Side-chain changes in a nanobody against holo-[acyl-carrier-protein] synthase

The target is bacterial holo-[acyl-carrier-protein] synthase.

Target sequence: MIYGVGIDLVKIERMKDVVDRWGRKFLERVFTKNEISYCYEKKNPYFSLAVRFAAKEALIKAIGSEVSVSLTDIEVINAANGRPVIKTAGRLEKFFEEKKIKQTALSLSHEKEYGIACIVLEK

Starting nanobody, numbered sequentially along the chain: QLQLVESGGGLVQAGGSLRLSCTASGSTWVMGWFRQGPGKEREFVAYIFSSDGGTYYADSVKGRFTISRDNAKNTLYLQMNSLKSEDTAVYYCAAIPKTKTGLEDVWGKGTRVTVSS

The predicted pose of the binder on its target:
């Protein structure tokens, strides 16, 4: 059964502007250490950062804002086959257990100006 | 929509002190101060995180300026001590809102600080 669906669109230039203006300490409050390391291995990290931010926002939409979450409690990781997946932590992990959310399906895409994420939560 | 209103700017002699305030109309991830001097580009001054109160300062103001926040009043402060002529600038309050509008910072109109010799 589908528990929830979320989609989010992030302008890549907006991500760049905020990261440039507010710096590394802000970045560390939005993204996990692993996410930052992965994104900054890329020639242009803002594409990867934008889609990961979109994924976090999409997840929040899919759960319906019933729980207070830290953005670093939502981690986008790459599976061995290169596919992106969501890993939860903290209060969000407990929320998933309580609601019996067993699987997440995540898809990411980007094009020149925008990054997009779609997430489906299954019970 | 988040709104930011600065106050407390004015004319002060070098070596003096001034306290800036900024009241926010909503919740934020981070609030901070930036400034733009005459003929210069806007530059970072200080910011403070809502989650744990962590602070960060530009090297040029470290030890002289103190950023703080009153959570009950949703108000950001910048205590500026030992002011120098190079601190003359328009000071802008800025924040990243906790909002459904995505990742986008919001800016106040600014408050002018003039440091005379």
């Amino acid at each position: 059964m589908i528990y929830g669906v979320g989609i989010d669109l992030v302008k890549i230039e907006r991500m760049k502007d905020v990261v440039d203006r507010w710096g590394r300490k802000f970045l560390e409050r939005v993204f996990t250490k692993n996410e930052i390391s992965y994104c900054y291995e890329k020639k242009n990290p803002y594409f990867s950062l934008a889609v990961r931010f979109a994924a976090k926002e999409a997840l929040i939409k899919a759960i319906g804002s019933e729980v207070s979450v830290s953005l670093t409690d939502i981690e986008v990781i790459n599976a061995a086959n290169g596919r992106p997946v969501i890993k939860t932590a903290g209060r969000l992990e407990k929320f998933f257990e309580e609601k019996k959310i067993k699987q997440t399906a995540l898809s990411l895409s980007h094009e020149k100006e925008y990054g997009i994420a779609c997430i489906v939560l299954e019970k | 929509q988040l709104q930011l209103v600065e106050s407390g700017g004015g004319l002060v002699q070098a070596g003096g002190s001034l306290r800036l305030s900024c009241t926010a109309s909503g919740s934020t991830w981070v609030m901070g101060w930036f400034r733009q001097g005459p003929g210069k580009e806007r530059e970072f001054v200080a910011y403070i995180f809502s989650s744990d109160g962590g602070t960060y300062y530009a090297d040029s103001v470290k030890g002289r300026f103190t950023i703080s926040r009153d959570n009950a009043k949703n108000t950001l402060y910048l205590q500026m001590n030992s002011l120098k002529s190079e601190d003359t600038a328009v000071y802008y309050c800025a924040a990243i809102p906790k909002t459904k509008t995505g990742l986008e910072d919001v800016w106040g109109k600014g408050t002018r600080v003039t440091v005379s010799s």

All structures and effects described here are computed, and none has been confirmed by experiment.

The first variant is G32I. In the starting design, our initial reference, binder Gly32 only grazes target Trp22. The change is predicted to be severely damaging. The variant cannot be placed on the target with confidence, which suggests that there is no room for a branched side chain so close to the tryptophan.

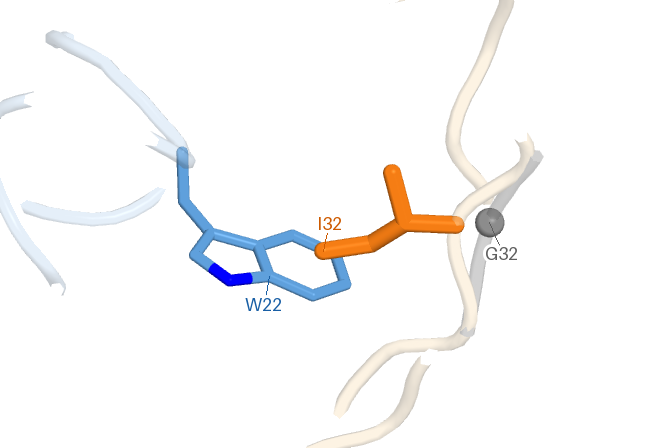
G32I beside target Trp22, with the variant laid onto the reference pose, the old residue gray, the new one orange and the target blue. The close-ups each come from a single predicted structure, whose polar contacts are dashed; only those that persist from model to model count as bonds in the text.

A94L enlarges binder Ala94, which rests against target Trp22. Predicted affinity decreases. Leucine reaches target Arg21 as well as Trp22, but binder Phe34 and Tyr47 lose interactions with Trp22, and binder Glu104 loses its salt bridge to target Arg14. The added bulk probably disturbs the surrounding fit.

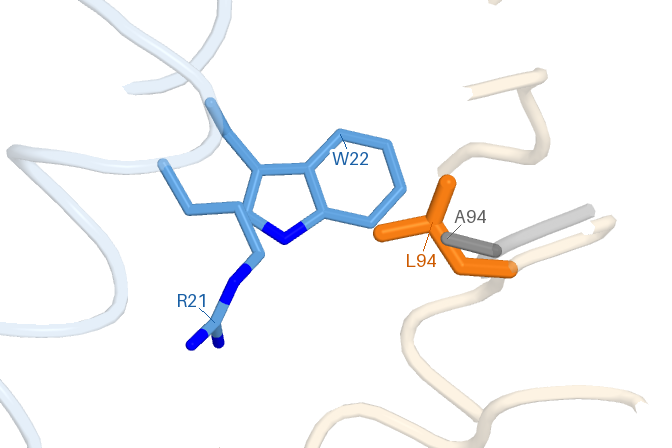
A94L with target Arg21 and Trp22.

Binder Phe49 lies against Lys25, Phe26 and Arg29 on a helical stretch of the target. With F49Q, the nanobody is predicted to bind more weakly. Glutamine touches and hydrogen bonds to Arg29 but gives up the other two residues. The new polar bond apparently cannot replace the broad surface of a ring.

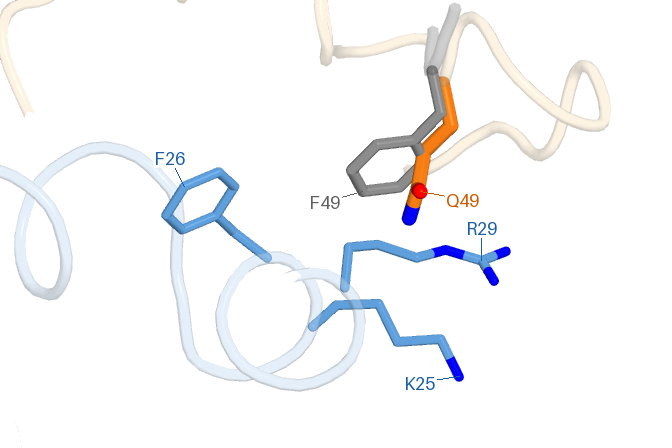
F49Q with target Lys25, Phe26 and Arg29.

I96W replaces binder Ile96, which sits against the rings of target Trp22 and Phe26. Predicted affinity decreases sharply. The tryptophan keeps both partners and adds target Val18, yet the nanobody shifts, and binder Tyr47 and Asp105 lose some of their interactions with Trp22. The large ring seems to fit only by displacing the binder.

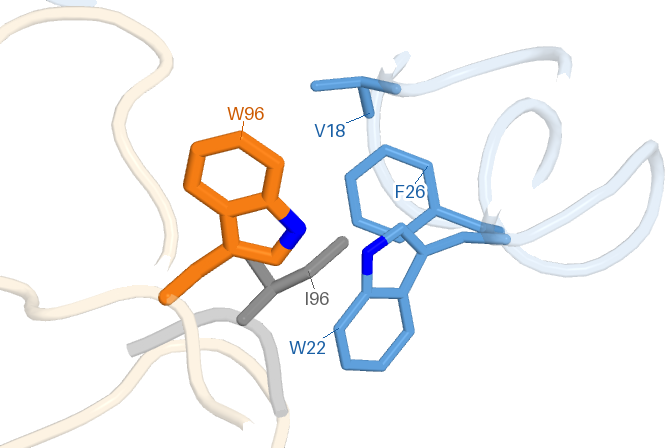
I96W with target Val18, Trp22 and Phe26.

Binder Val30 also contacts target Trp22 and Phe26, and V30M lengthens it. This is predicted to be damaging. Methionine meets the same rings, while binder Phe49 no longer lies against Phe26, nor binder Asp105 against Trp22. A longer chain may keep its own contacts at its neighbors' expense.

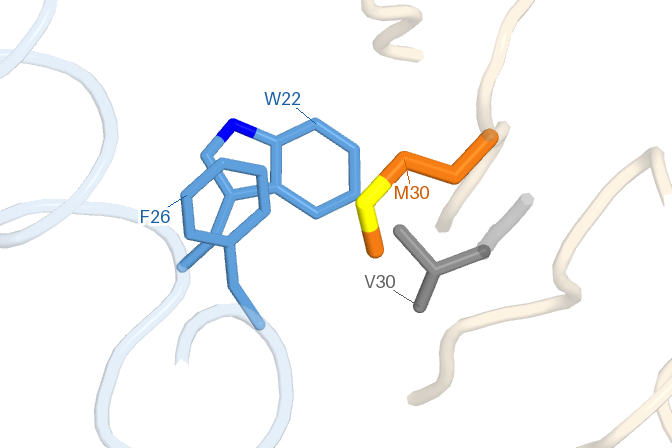
V30M with target Trp22 and Phe26.

F49W expands the ring of binder Phe49, which touches target Lys25, Phe26 and Arg29. The variant is predicted to bind more tightly and becomes the reference. Trp49 covers target Phe26, Arg29 and Val30, although binder Tyr47 loses its hydrogen bond to the backbone of target Trp22. The wider, flat indole probably suits a patch made of an aromatic ring and a long arginine side chain.

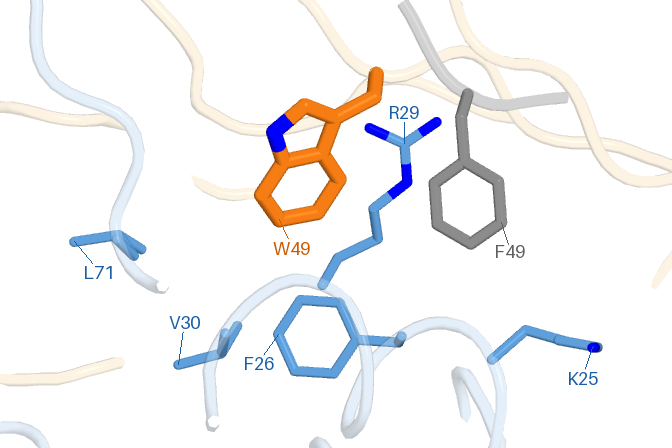
F49W with target Lys25, Phe26, Arg29, Val30 and Leu71.

With Trp49 in place, I96T makes binder Ile96 smaller and more polar where it meets target Trp22 and Phe26. A large decrease in predicted affinity follows. Threonine hydrogen bonds to Trp22 but no longer nestles against either ring, and binder Asp105 loses its own hydrogen bond to Trp22. The binder appears to trade one hydrogen bond for another while giving up nonpolar contact.

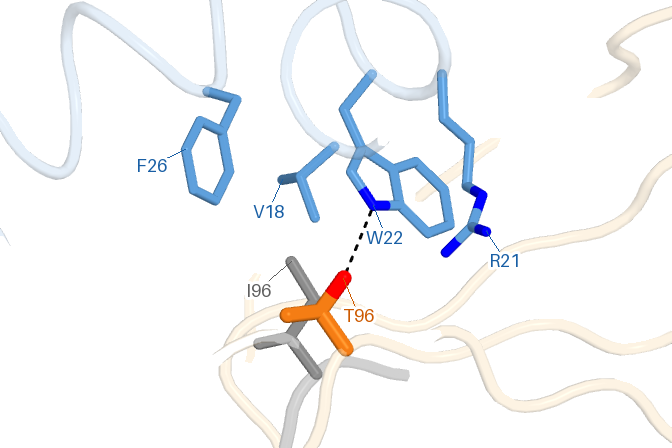
I96T with target Val18, Arg21, Trp22 and Phe26.

Binder Asp105 forms a salt bridge with target Arg21, and both touches and hydrogen bonds to target Trp22. Changing it by D105W is predicted to be highly damaging. The nanobody adopts a different pose, with Trp105 lying against target Tyr40 and hydrogen bonding to the backbones of target Tyr40 and Lys43. Lost charge, added bulk or both may make the original pose unfavorable.

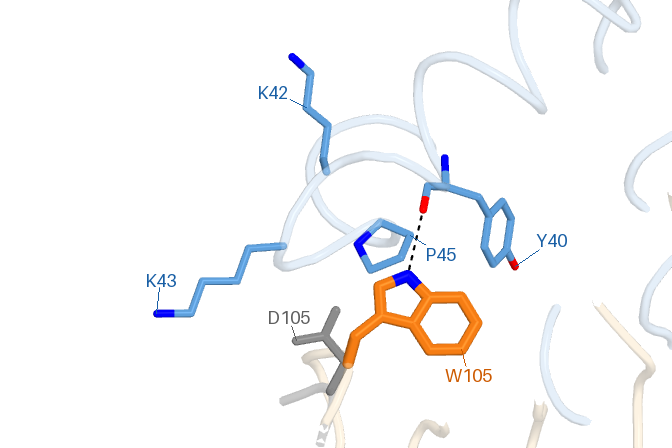
D105W with target Tyr40, Lys42, Lys43 and Pro45, the reference binder laid onto the variant's pose.

K98L removes the charge of binder Lys98, which makes only glancing contact with target Glu57. Predicted affinity decreases. Leucine finds no consistent partner, and binder Trp29 loses touch with target Ile60. A loose attraction between lysine and glutamate might matter, but the contacts do not clearly explain this result.

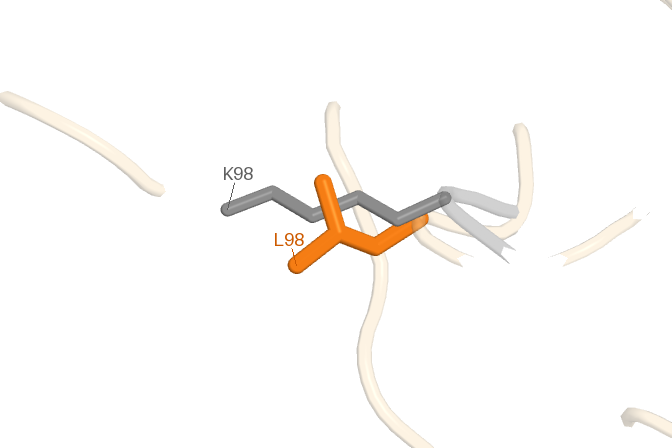
K98L, with no target residue near enough to be drawn.

Y56A removes the ring of binder Tyr56, which leans on target Lys25. The change is predicted to be tolerated, with essentially no gain or loss, and the reference keeps tyrosine. Alanine still touches Lys25, so the ring and hydroxyl probably contribute little.

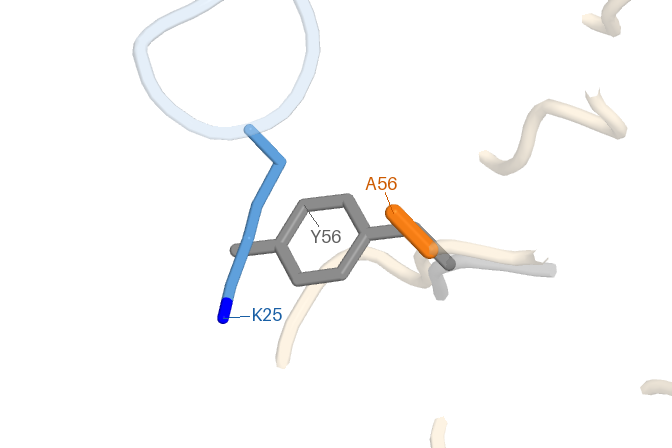
Y56A with target Lys25.

D105E adds a methylene group to binder Asp105, the partner of target Arg21 and Trp22. This is predicted to be advantageous, and Glu105 joins Trp49 in the reference. Glutamate preserves the salt bridge and the hydrogen bond and reaches target Val18. Binder Trp107 now meets Arg21, while binder Glu104 loses its salt bridge to target Arg14. The extra length plausibly lets the acid keep its partners while the nearby residues settle more comfortably.

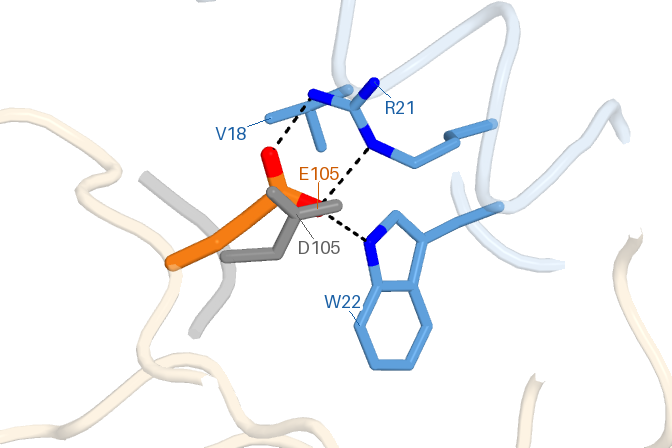
D105E with target Val18, Arg21 and Trp22.

I96Q puts an amide side chain in place of binder Ile96, against target Trp22 and Phe26. The variant is predicted to bind far more weakly. Glutamine still touches both rings, and binder Leu103 even gains a backbone hydrogen bond with target Arg14, so contacts alone do not explain the loss. As with threonine, a likely cost is taking a polar group out of water and into largely nonpolar surroundings.

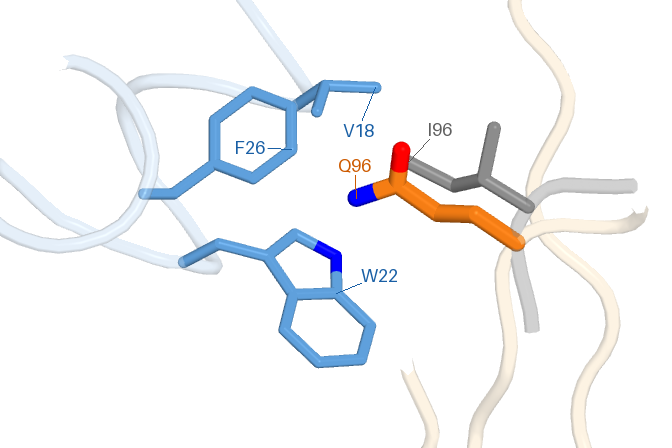
I96Q with target Val18, Trp22 and Phe26.

Binder Leu103 sits among target Arg14, Met15, Val18 and Phe53, all on helices, and L103I moves its branch point without altering its size. Predicted affinity increases, and the change is carried into the reference. Isoleucine keeps the same partners. Next to it, the backbone of binder Gly102 gains hydrogen bonds to Asp8 and the Leu9 backbone on a target strand, and binder Ile96 reaches Val18. The benefit may therefore come from how isoleucine positions the surrounding binder loop.

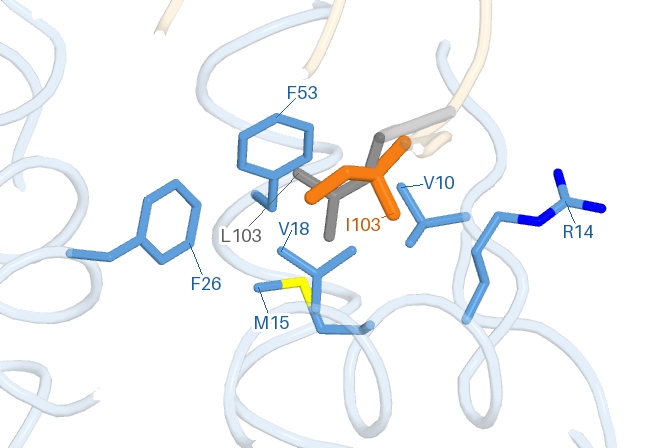
L103I with target Val10, Arg14, Met15, Val18, Phe26 and Phe53.

W49E substitutes an acid for binder Trp49, which in the current reference covers target Phe26 and Arg29. It is predicted to be strongly damaging. Glutamate forms a salt bridge with Arg29 but leaves Phe26, as does binder Val30, and binder Tyr47 loses a hydrogen bond to the backbone of target Lys25. Pairing the charge seems a poor exchange for aromatic coverage.

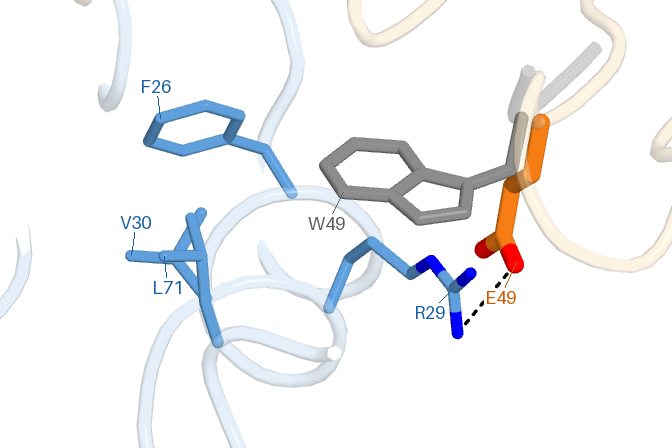
W49E with target Phe26, Arg29, Val30 and Leu71.

W49L places a smaller, aliphatic side chain where binder Trp49 meets target Phe26 and Arg29. Predicted affinity decreases greatly. Leucine retains only the contact with Arg29. Together with the other changes here, this suggests that nonpolar character is not enough and that a broad ring is needed to span both residues.

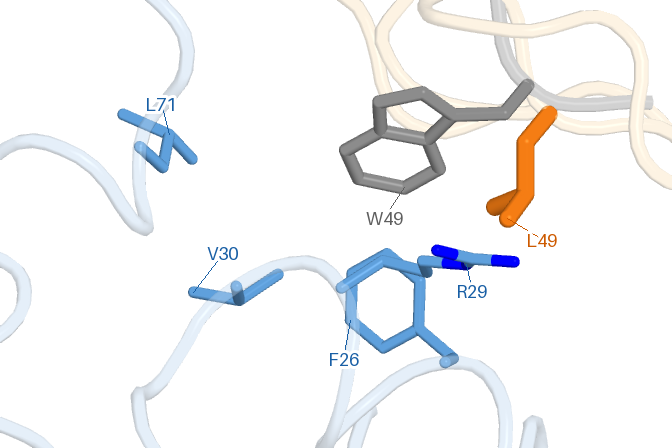
W49L with target Phe26, Arg29, Val30 and Leu71.

I103V trims a carbon from binder Ile103, which contacts target Arg14, Met15, Val18 and Phe53. The nanobody is predicted to bind more weakly, so isoleucine stays. Valine keeps those partners and adds target Val10, and binder Lys100 meets target Lys61, but binder Ile96 loses Val18. The smaller residue probably fills the space less well, despite having more neighbors.

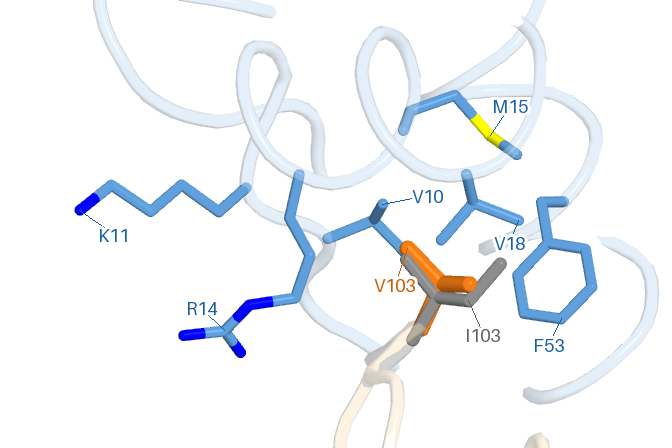
I103V with target Val10, Lys11, Arg14, Met15, Val18 and Phe53.

The best design of the series is F49W+D105E+L103I. It is predicted to bind much more tightly than the starting nanobody, and its interface is modelled with confidence.

Final sequence: QLQLVESGGGLVQAGGSLRLSCTASGSTWVMGWFRQGPGKEREFVAYIWSSDGGTYYADSVKGRFTISRDNAKNTLYLQMNSLKSEDTAVYYCAAIPKTKTGIEEVWGKGTRVTVSS

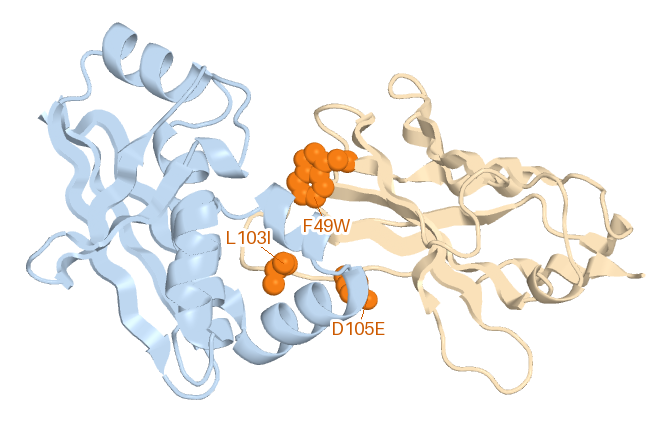
The final complex, with the target pale blue, the binder pale orange and the side chains changed by F49W+D105E+L103I as orange spheres.

Against this target, the predictions favor a binder that fits closely around target Trp22 and Phe26. At binder position 96 they prefer isoleucine, nonpolar and moderate in size, supported by a compact valine at 30 and by small residues at 32 and 94. Binder position 49 does best with a broad aromatic side chain across target Phe26 and Arg29, tryptophan ahead of phenylalanine. Binder position 105 calls for an acid that engages target Arg21 and Trp22, glutamate ahead of aspartate. At binder position 103, isoleucine suits the patch around target Met15, Val18 and Phe53 better than leucine or valine. Binder Lys98 is preferred to leucine for unclear reasons, whereas the ring of binder Tyr56 appears dispensable.

The predictions disfavor extra bulk at binder positions 30, 32, 94 and 96, polar residues at 96, nonaromatic residues at 49 and tryptophan in place of the acid at 105. They also argue against giving up close contact with target Phe26 for the sake of a new hydrogen bond or salt bridge.